# Redesigning a minibinder for an SMI1/KNR4 family protein

The surface this binder covered was mostly loops, rich in acidic side chains and dotted with aromatic ones. It belonged to an SMI1/KNR4 family protein from an unclassified Pseudoalteromonas, and the 87-residue binder laid two helices across it. All structures and binding effects here were model predictions, and experiments might show something different.

Target: MLKKIYENFWYKEEDEKLLGASVQSLQSFEEKTGIKLPVEFKHLYTLSDGGFVNLELNCDSEIAQTSVPAFSALSELNLSHYDSNTGFDYEAAGIPEGLIILGSHGHDFYALDYRGGKSDPKVVYGDGEDRVDVIANSFLEFILCLEQE

Starting binder: SEEELEELEREIVKRIMKKFAKRFRKYFERVDQRMRDVENDDDDDLSPEEKEKKLAKLREKLKAFKESMGSPIREKAKKVAAQRLAQ

A model of the two together, with the target as the first chain:
């Protein structure tokens, strides 16, 4: 099951070779931010450094079921409110401190939620207004809920 | 050439748009349904002014979605096109 998820997670054009992030860059991100990324997340990013998610989300969140966006490259990921050099106004977007925004479409977003600690984040989906839903209690649980159409 | 690259990019953009069209449609349909719910007074606690604020915010949400989807698609298409021409 997990092997099939890894093989099908990233959208791939015919004959495309996906370019993954290096182990060193993932380690540097963890050192810079002070958090520990999920093992499964790091594995996925070694397969492709961001991209469109090929699998569909099957979860109980009404707002999360509408789309799974493109996930940002590692170099574009930041802990919310941590680095003022991002150029993104988290306050105006209503995004609390302690999230890593994985991807967004308009005002909606997926994130790793580190508000509870430096490791083992929950996965959340926000509608960019006043609602942030927990859609999985771990990243592993999140990817196990993805389905192929 | 630059011309070949741009043509290939446009072709890939079209294919990505088609691949994810159903997901994009689901998002529009969800927001459209919320707008209809607001218009139809499914919540009798809202003043006309509060309704218009909600509708304006939902319109802004649709606009932001349309504006945000193009960049990741174009970026993916550029990477794939460059890879194919470098073979």
């Amino acid at each position: 099951m997990l092997k099939k998820i890894y093989e099908n997670f990233w959208y791939k054009e015919e004959d495309e070779k996906l370019l993954g992030a290096s182990v060193q860059s993932l380690q540097s991100f963890e050192e810079k931010t002070g958090i520990k990324l999920p093992v499964e997340f790091k594995h996925l990013y070694t397969l492709s450094d961001g991209g469109f998610v090929n699998l569909e989300l099957n979860c109980d969140s009404e707002i999360a079921q509408t789309s799974v966006p493109a996930f940002s490259a590692l170099s574009e990921l930041n802990l919310s409110h941590y680095d003022s050099n991002t150029g993104f106004d988290y306050e105006a977007a209503g995004i609390p401190e302690g999230l890593i925004i994985l991807g967004s479409h308009g005002h909606d977003f997926y994130a790793l939620d580190y508000r509870g600690g430096k490791s083992d984040p929950k996965v959340v989906y926000g509608d960019g207004e006043d609602r942030v839903d927990v859609i999985a209690n771990s990243f592993l649980e999140f990817i196990l809920c993805l389905e192929q159409e | 050439s630059e011309e070949e690259l741009e043509e290939l990019e446009r072709e890939i953009v079209k294919r990505i748009m088609k691949k994810f069209a159903k997901r994009f449609r689901k998002y529009f349909e969800r927001v459209d349904q919320r707008m209809r719910d607001v218009e139809n007074d499914d919540d009798d606690d809202l003043s006309p002014e509060e309704k218009e604020k909600k509708l304006a915010k939902l319109r802004e949400k649709l606009k932001a979605f349309k504006e945000s989807m193009g960049s990741p698609i174009r970026e993916k298409a550029k990477k794939v096109a460059a890879q194919r021409l470098a073979q």

The site included the target's Y11, F52 and H105, along with acids such as E13, E16, D108 and E129. A script made each design by substituting binder residues in the parent, the best design up to that point.

1. R30→Q and E60→P came first. In helix 1, R30 had touched the target's T66 and formed a salt bridge with D108, while E60 in helix 2 only grazed H107. With both in place, the binder was predicted to match the parent, which stayed. Q30 hydrogen-bonded to the backbone of the target's Q65 and P60 rested against H107, perhaps offsetting the lost bridge.

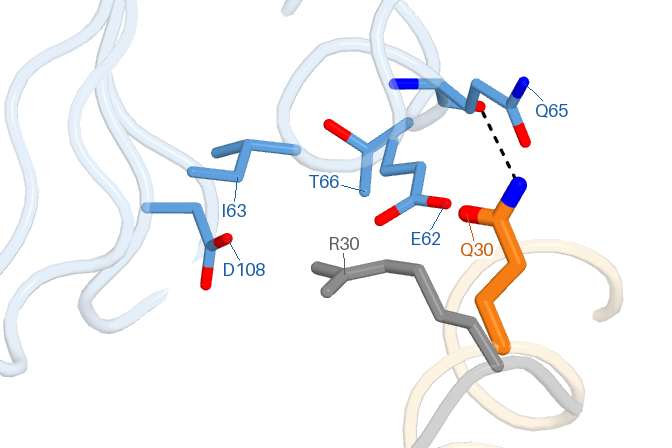
R30→Q near the target's Q65, T66 and D108, with the old side chain gray, the new one orange and target residues blue. These views use one predicted model apiece and draw its polar contacts as dashes; the description keeps to bonds found in a majority of the models.

2. F65→L and K76→R changed helix 2, where F65 lay against the target's H105 and K76 reached Y11, E16 and F52. The pair weakened predicted binding and was dropped. Both replacements kept those partners, but the binder's S68 lost its hydrogen bond to the target's G106. Leucine may have fitted the histidine ring less well than a flat aromatic did.

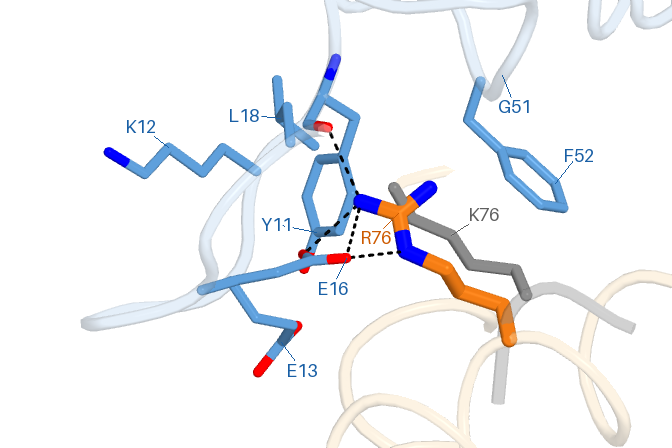
K76→R beside the target's Y11, E16 and F52.

3. F20→M and I73→T replaced two residues touching the target's F52, with F20 also covering Y11. The model called this a probable impairment, so the parent stayed. M20 lost Y11 and T73 scarcely reached F52, suggesting that these rings needed fuller hydrophobic cover.

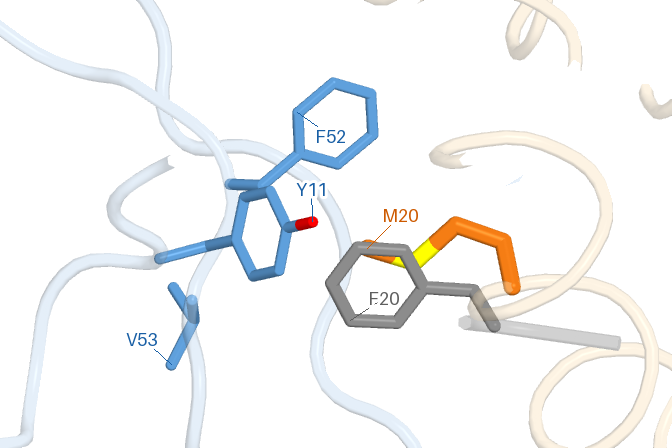
F20→M beside the target's Y11 and F52.

4. Y27→F removed a hydroxyl from a ring touching the target's H105 and D108, and P72→T replaced a helix 2 proline next to F52. With these in place, the binder outperformed the parent in the prediction and succeeded it. F27 kept H105 and T72 kept F52. Shedding a partly buried hydroxyl or relieving a helix kink could have helped, though neither was tested alone.

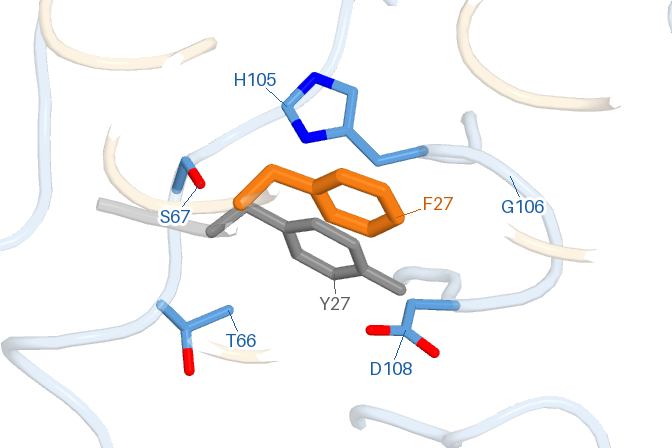
Y27→F near the target's T66, H105 and D108.

5. K19→I and K22→D removed lysines from helix 1. K19 had touched the target's Y11 and hydrogen-bonded to N54, while K22 had no steady partner. The substitutions weakened modelled binding and were discarded. I19 retained Y11 but could not bond to N54, and D22, still without a partner, may have been repelled by the acidic surface.

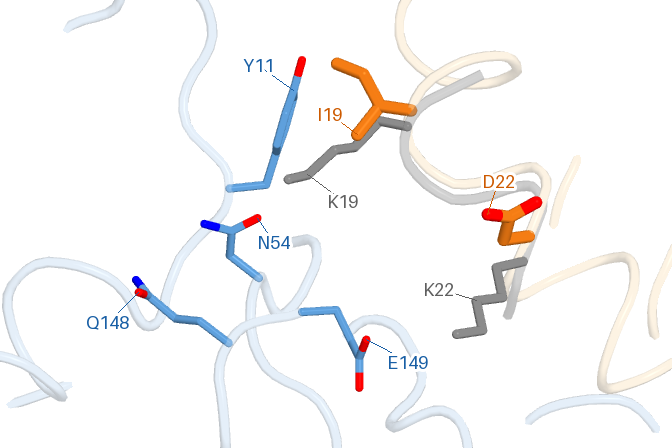
K19→I and K22→D near the target's Y11, N54 and E149.

6. K19→R, R30→T and K79→R came together. K19 had met the target's Y11 and N54, R30 now bonded to the Q65 backbone, and K79 had no lasting contact. The computed verdict was a probable improvement, and this became the parent. R19 kept lysine's contacts and added the N54 backbone and a salt bridge to E149, plausibly through its longer reach and extra hydrogen-bond donors. T30 held Q65, R79 paired with E16, and the binder's R34 picked up Q65 and D108, so the credit could not be assigned.

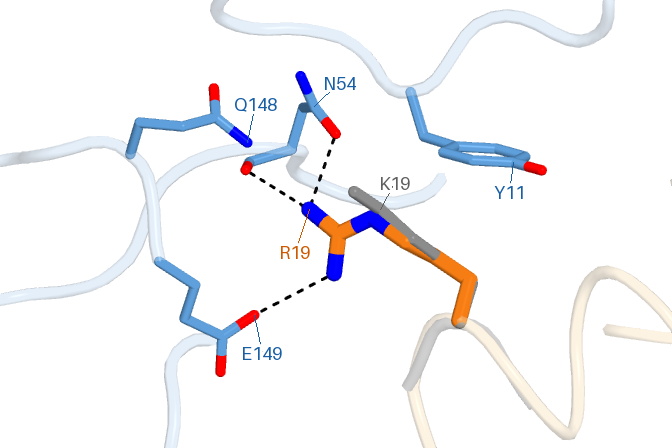
K19→R near the target's Y11, N54 and E149.

7. F20→L, E60→L and K61→E altered both helices. F20 had covered the target's Y11 and F52, E60 had brushed H107, and K61 had contacted H107, D108 and the D127 backbone. The binder was predicted to fall far below the parent, which was retained. L20 still met both rings, but L60 had no partner, E61 touched only G106 and H107, and the binder shifted position. Putting an acid near D108 was a likely cause.

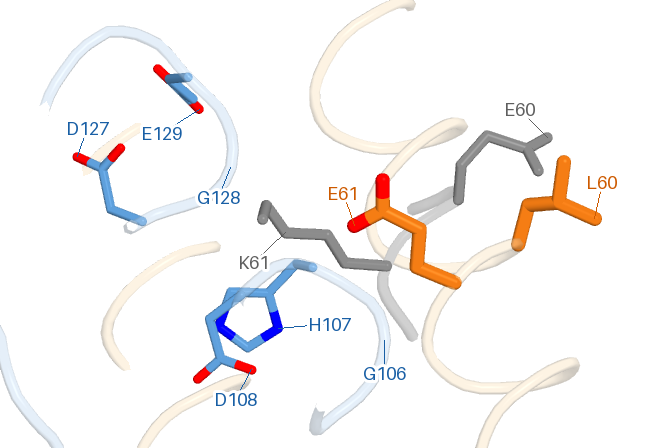
K61→E and E60→L near the target's H107, D108 and D127.

8. R23→Q, E60→R and S68→P followed. In helix 1, R23 had bonded to the target's backbone at V53, L55 and V68 and formed salt bridges with E56 and E149; the other two were marginal to the interface. The set sharply weakened predicted binding and was rejected. Q23 kept only E56, and neither R60 nor P68 gained a partner. Losing the arginine's network probably hurt, though proline may also have strained helix 2.

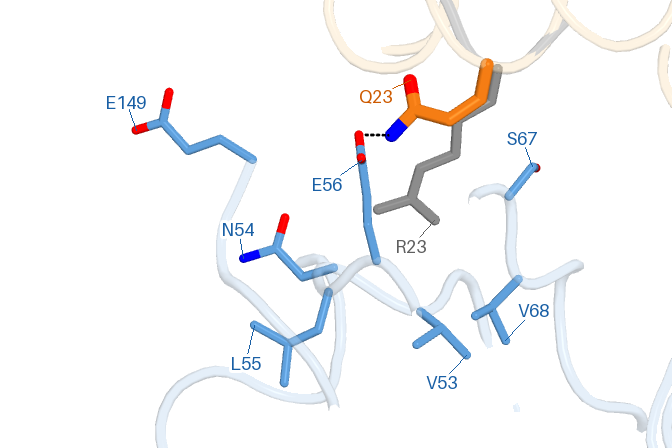
R23→Q near the target's V53, L55, E56, V68 and E149.

9. K22→R and E60→M changed peripheral residues, while R84→G removed a late helix 2 residue that paired with the target's E13 and bonded to the E14 backbone. The model indicated a large impairment, leaving the parent in place. None of the replacements made a firm contact, and the binder's R34 lost Q65 and D108. Glycine may have loosened the helix end as well as giving up its contacts.

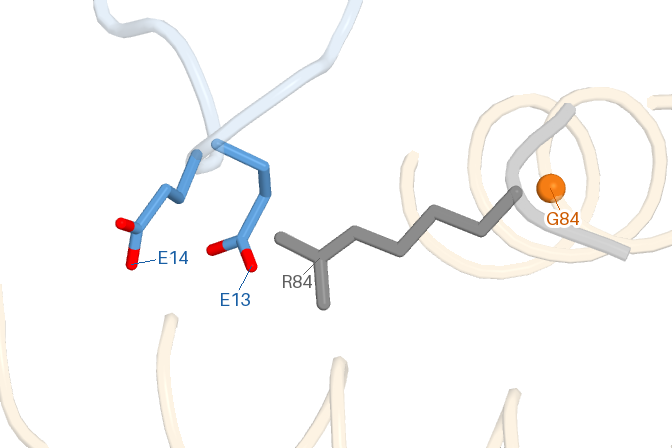
R84→G beside the target's E13 and E14.

10. R34→Q, K61→Y and K76→Y removed positive charges. R34 and K61 had both paired with the target's D108, and K76 with E16. The resulting binder underperformed the parent in the model and was set aside. Q34 nearly left the surface, Y61 bonded to E129, and Y76 spread over Y11, E13, E16 and F52. These neutral contacts apparently could not make up for the lost salt bridges.

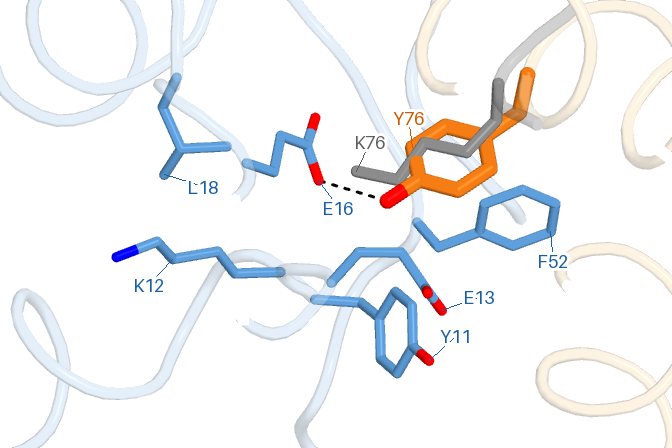
K76→Y among the target's Y11, E13, E16 and F52.

11. F27→M and R34→W changed helix 1, where F27 sat against the target's T66, H105 and G106, and R34 held Q65 and D108. They greatly weakened computed binding and were not kept. M27 touched only H105, and W34 found no steady partner. Methionine probably filled the ring's space poorly, and tryptophan offered D108 no charge.

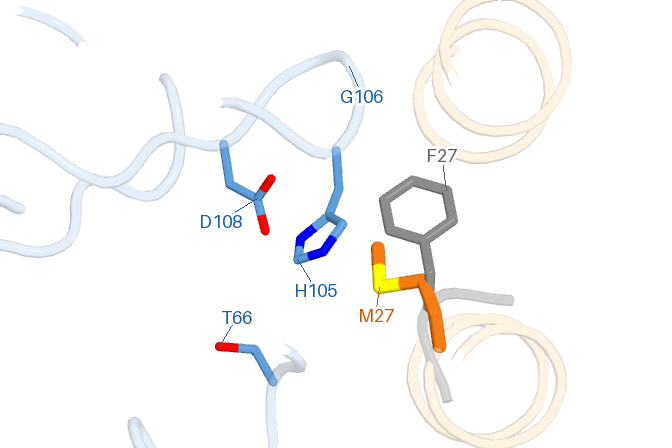
F27→M near the target's T66, H105 and G106.

12. E60→Y and F65→A replaced residues that skimmed the target's H107 and lay against H105, respectively. The prediction was a severe impairment, and the parent stayed. Y60 made no lasting contact, and A65 met H105 only through a backbone hydrogen bond. Removing the ring likely left a gap, consistent with the earlier leucine design.

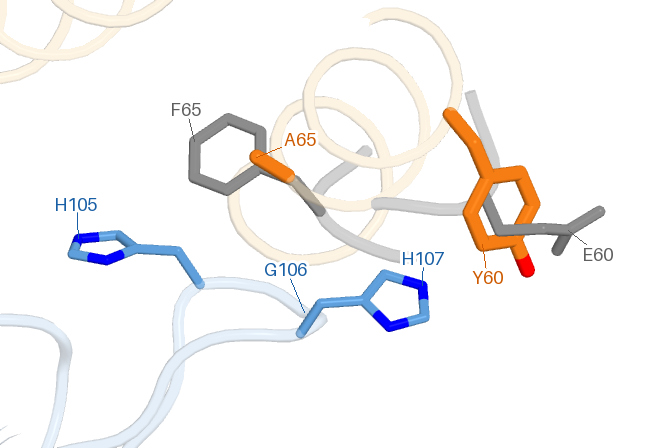
F65→A and E60→Y near the target's H105, G106 and H107.

13. K61→S and Q83→N shortened two helix 2 side chains. K61 had reached the target's H107, D108 and D127, and Q83 had held K17. The binder was expected to perform about as well as the parent, which remained. S61 touched H107 and bonded to its backbone, while N83 lost K17. That new bond may have compensated for what was given up.

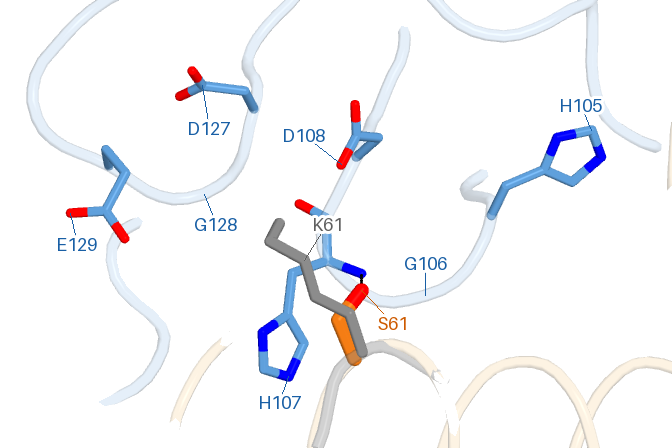
K61→S near the target's H107, D108 and D127.

14. T30→L was paired with K61→S. T30 had bonded to the backbone of the target's Q65, and K61 again started out against H107, D108 and D127. The pair improved predicted binding and became the parent. L30 leaned on Q65, S61 bonded to the H107 backbone, and the binder's K57 gained the G128 backbone. Compared with design 13, the advantage could have come from keeping Q83 or from leucine, which favors helices more than threonine does.

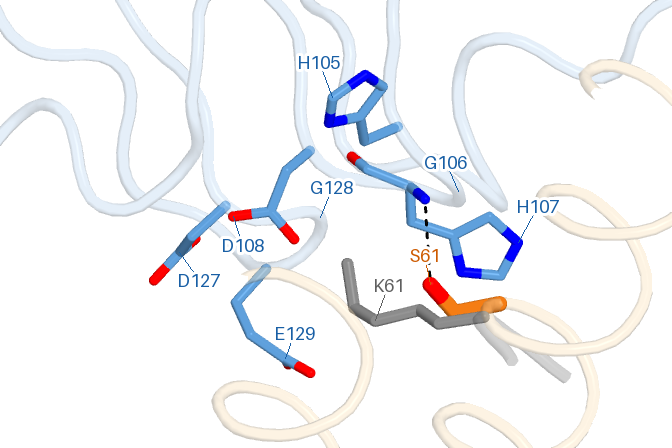
K61→S beside the target's H107, D108 and G128.

15. K57→R and R84→Y changed helix 2. K57 had bonded to the target's backbone at A92 and G128, and R84 had held E13 and E14. The model saw a probable wash, so the parent stayed. R57 exchanged A92 for a salt bridge with E129, while Y84 kept the E14 backbone but lost E13. The gains and losses may have cancelled.

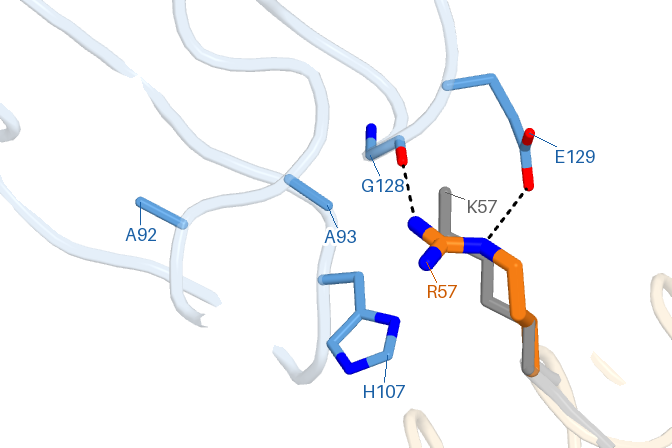
K57→R near the target's A92, G128 and E129.

16. R34→K, S61→K and T72→K introduced lysines where the old residues had met the target's Q65 and D108, H107, and F52, respectively. The binder was predicted to underperform the parent and was dropped. K61 recovered D108 and D127, and K72 added N85, but K34 hardly reached Q65 and lost D108. Position 34 may have needed arginine's reach as well as its charge.

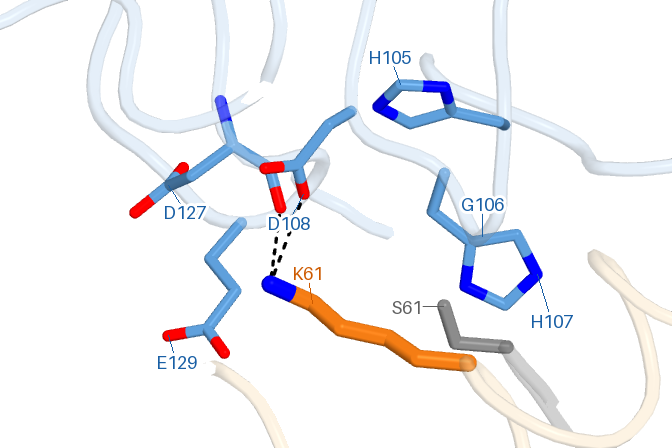
S61→K near the target's H107, D108 and D127.

17. R23→Y replaced the arginine bonded to the target's V53, L55, V68, E56 and E149, and R79→K changed a residue by now only brushing E16 and L19. The pair markedly weakened modelled binding and was discarded. Y23 rested on E56 and S67 without any of arginine's bonds, and K79 had no partner. As with glutamine, losing that polar network was the likeliest explanation.

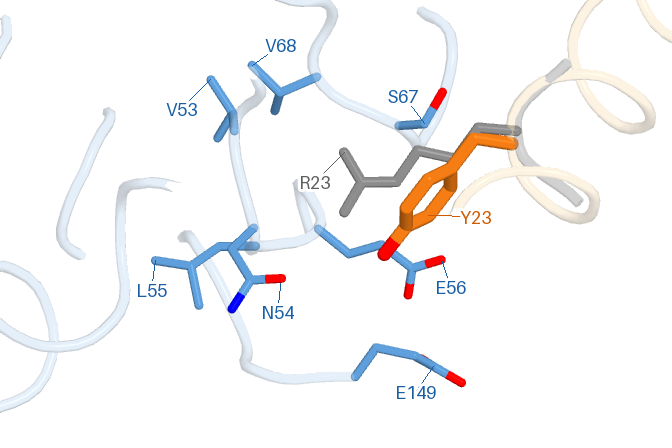
R23→Y near the target's V53, L55, E56, S67 and E149.

Design 14 was the best overall. It carried K19→R, Y27→F, R30→L, K61→S, P72→T and K79→R, had a confidently modelled interface, and was predicted to bind far better than the start.

Final binder: SEEELEELEREIVKRIMKRFAKRFRKFFELVDQRMRDVENDDDDDLSPEEKEKKLAKLRESLKAFKESMGSTIREKAKRVAAQRLAQ

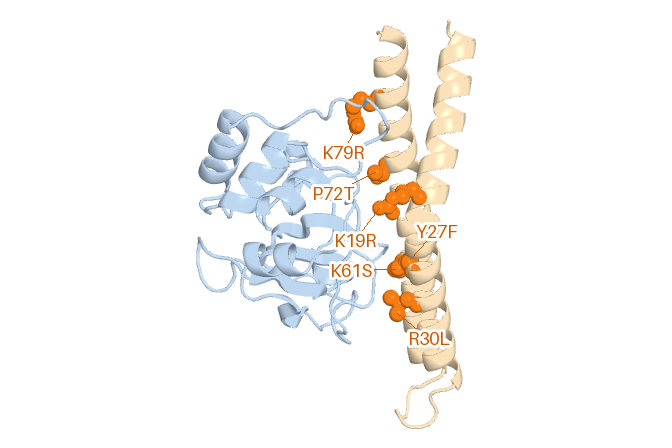
The final complex, with the target pale blue, the binder pale orange and side chains that differ from the start as orange spheres.

Because substitutions always came in groups, the lessons for single positions were inferences. The predictions favored arginine at binder positions 19, 23 and 34, where it could combine hydrogen bonds with salt bridges to the target's E149, E56 and D108. They favored phenylalanine at 20, 27 and 65 and isoleucine at 73, covering the target's Y11, F52 and H105.

Along helix 2, the best design used K57 and a small polar S61 to bond to the target's backbone, and K76, Q83 and R84 to hold the loop from Y11 to K17. Leucine suited position 30 and threonine 72, while 84 appeared to tolerate tyrosine.

The predictions argued against shrinking the hydrophobic contacts, replacing the helix 1 arginines at 19, 23 and 34, placing an acid at 61, or putting glycine at 84. Large side chains at 60 found no firm contact and appeared only in designs predicted to bind far worse, though always alongside other suspects.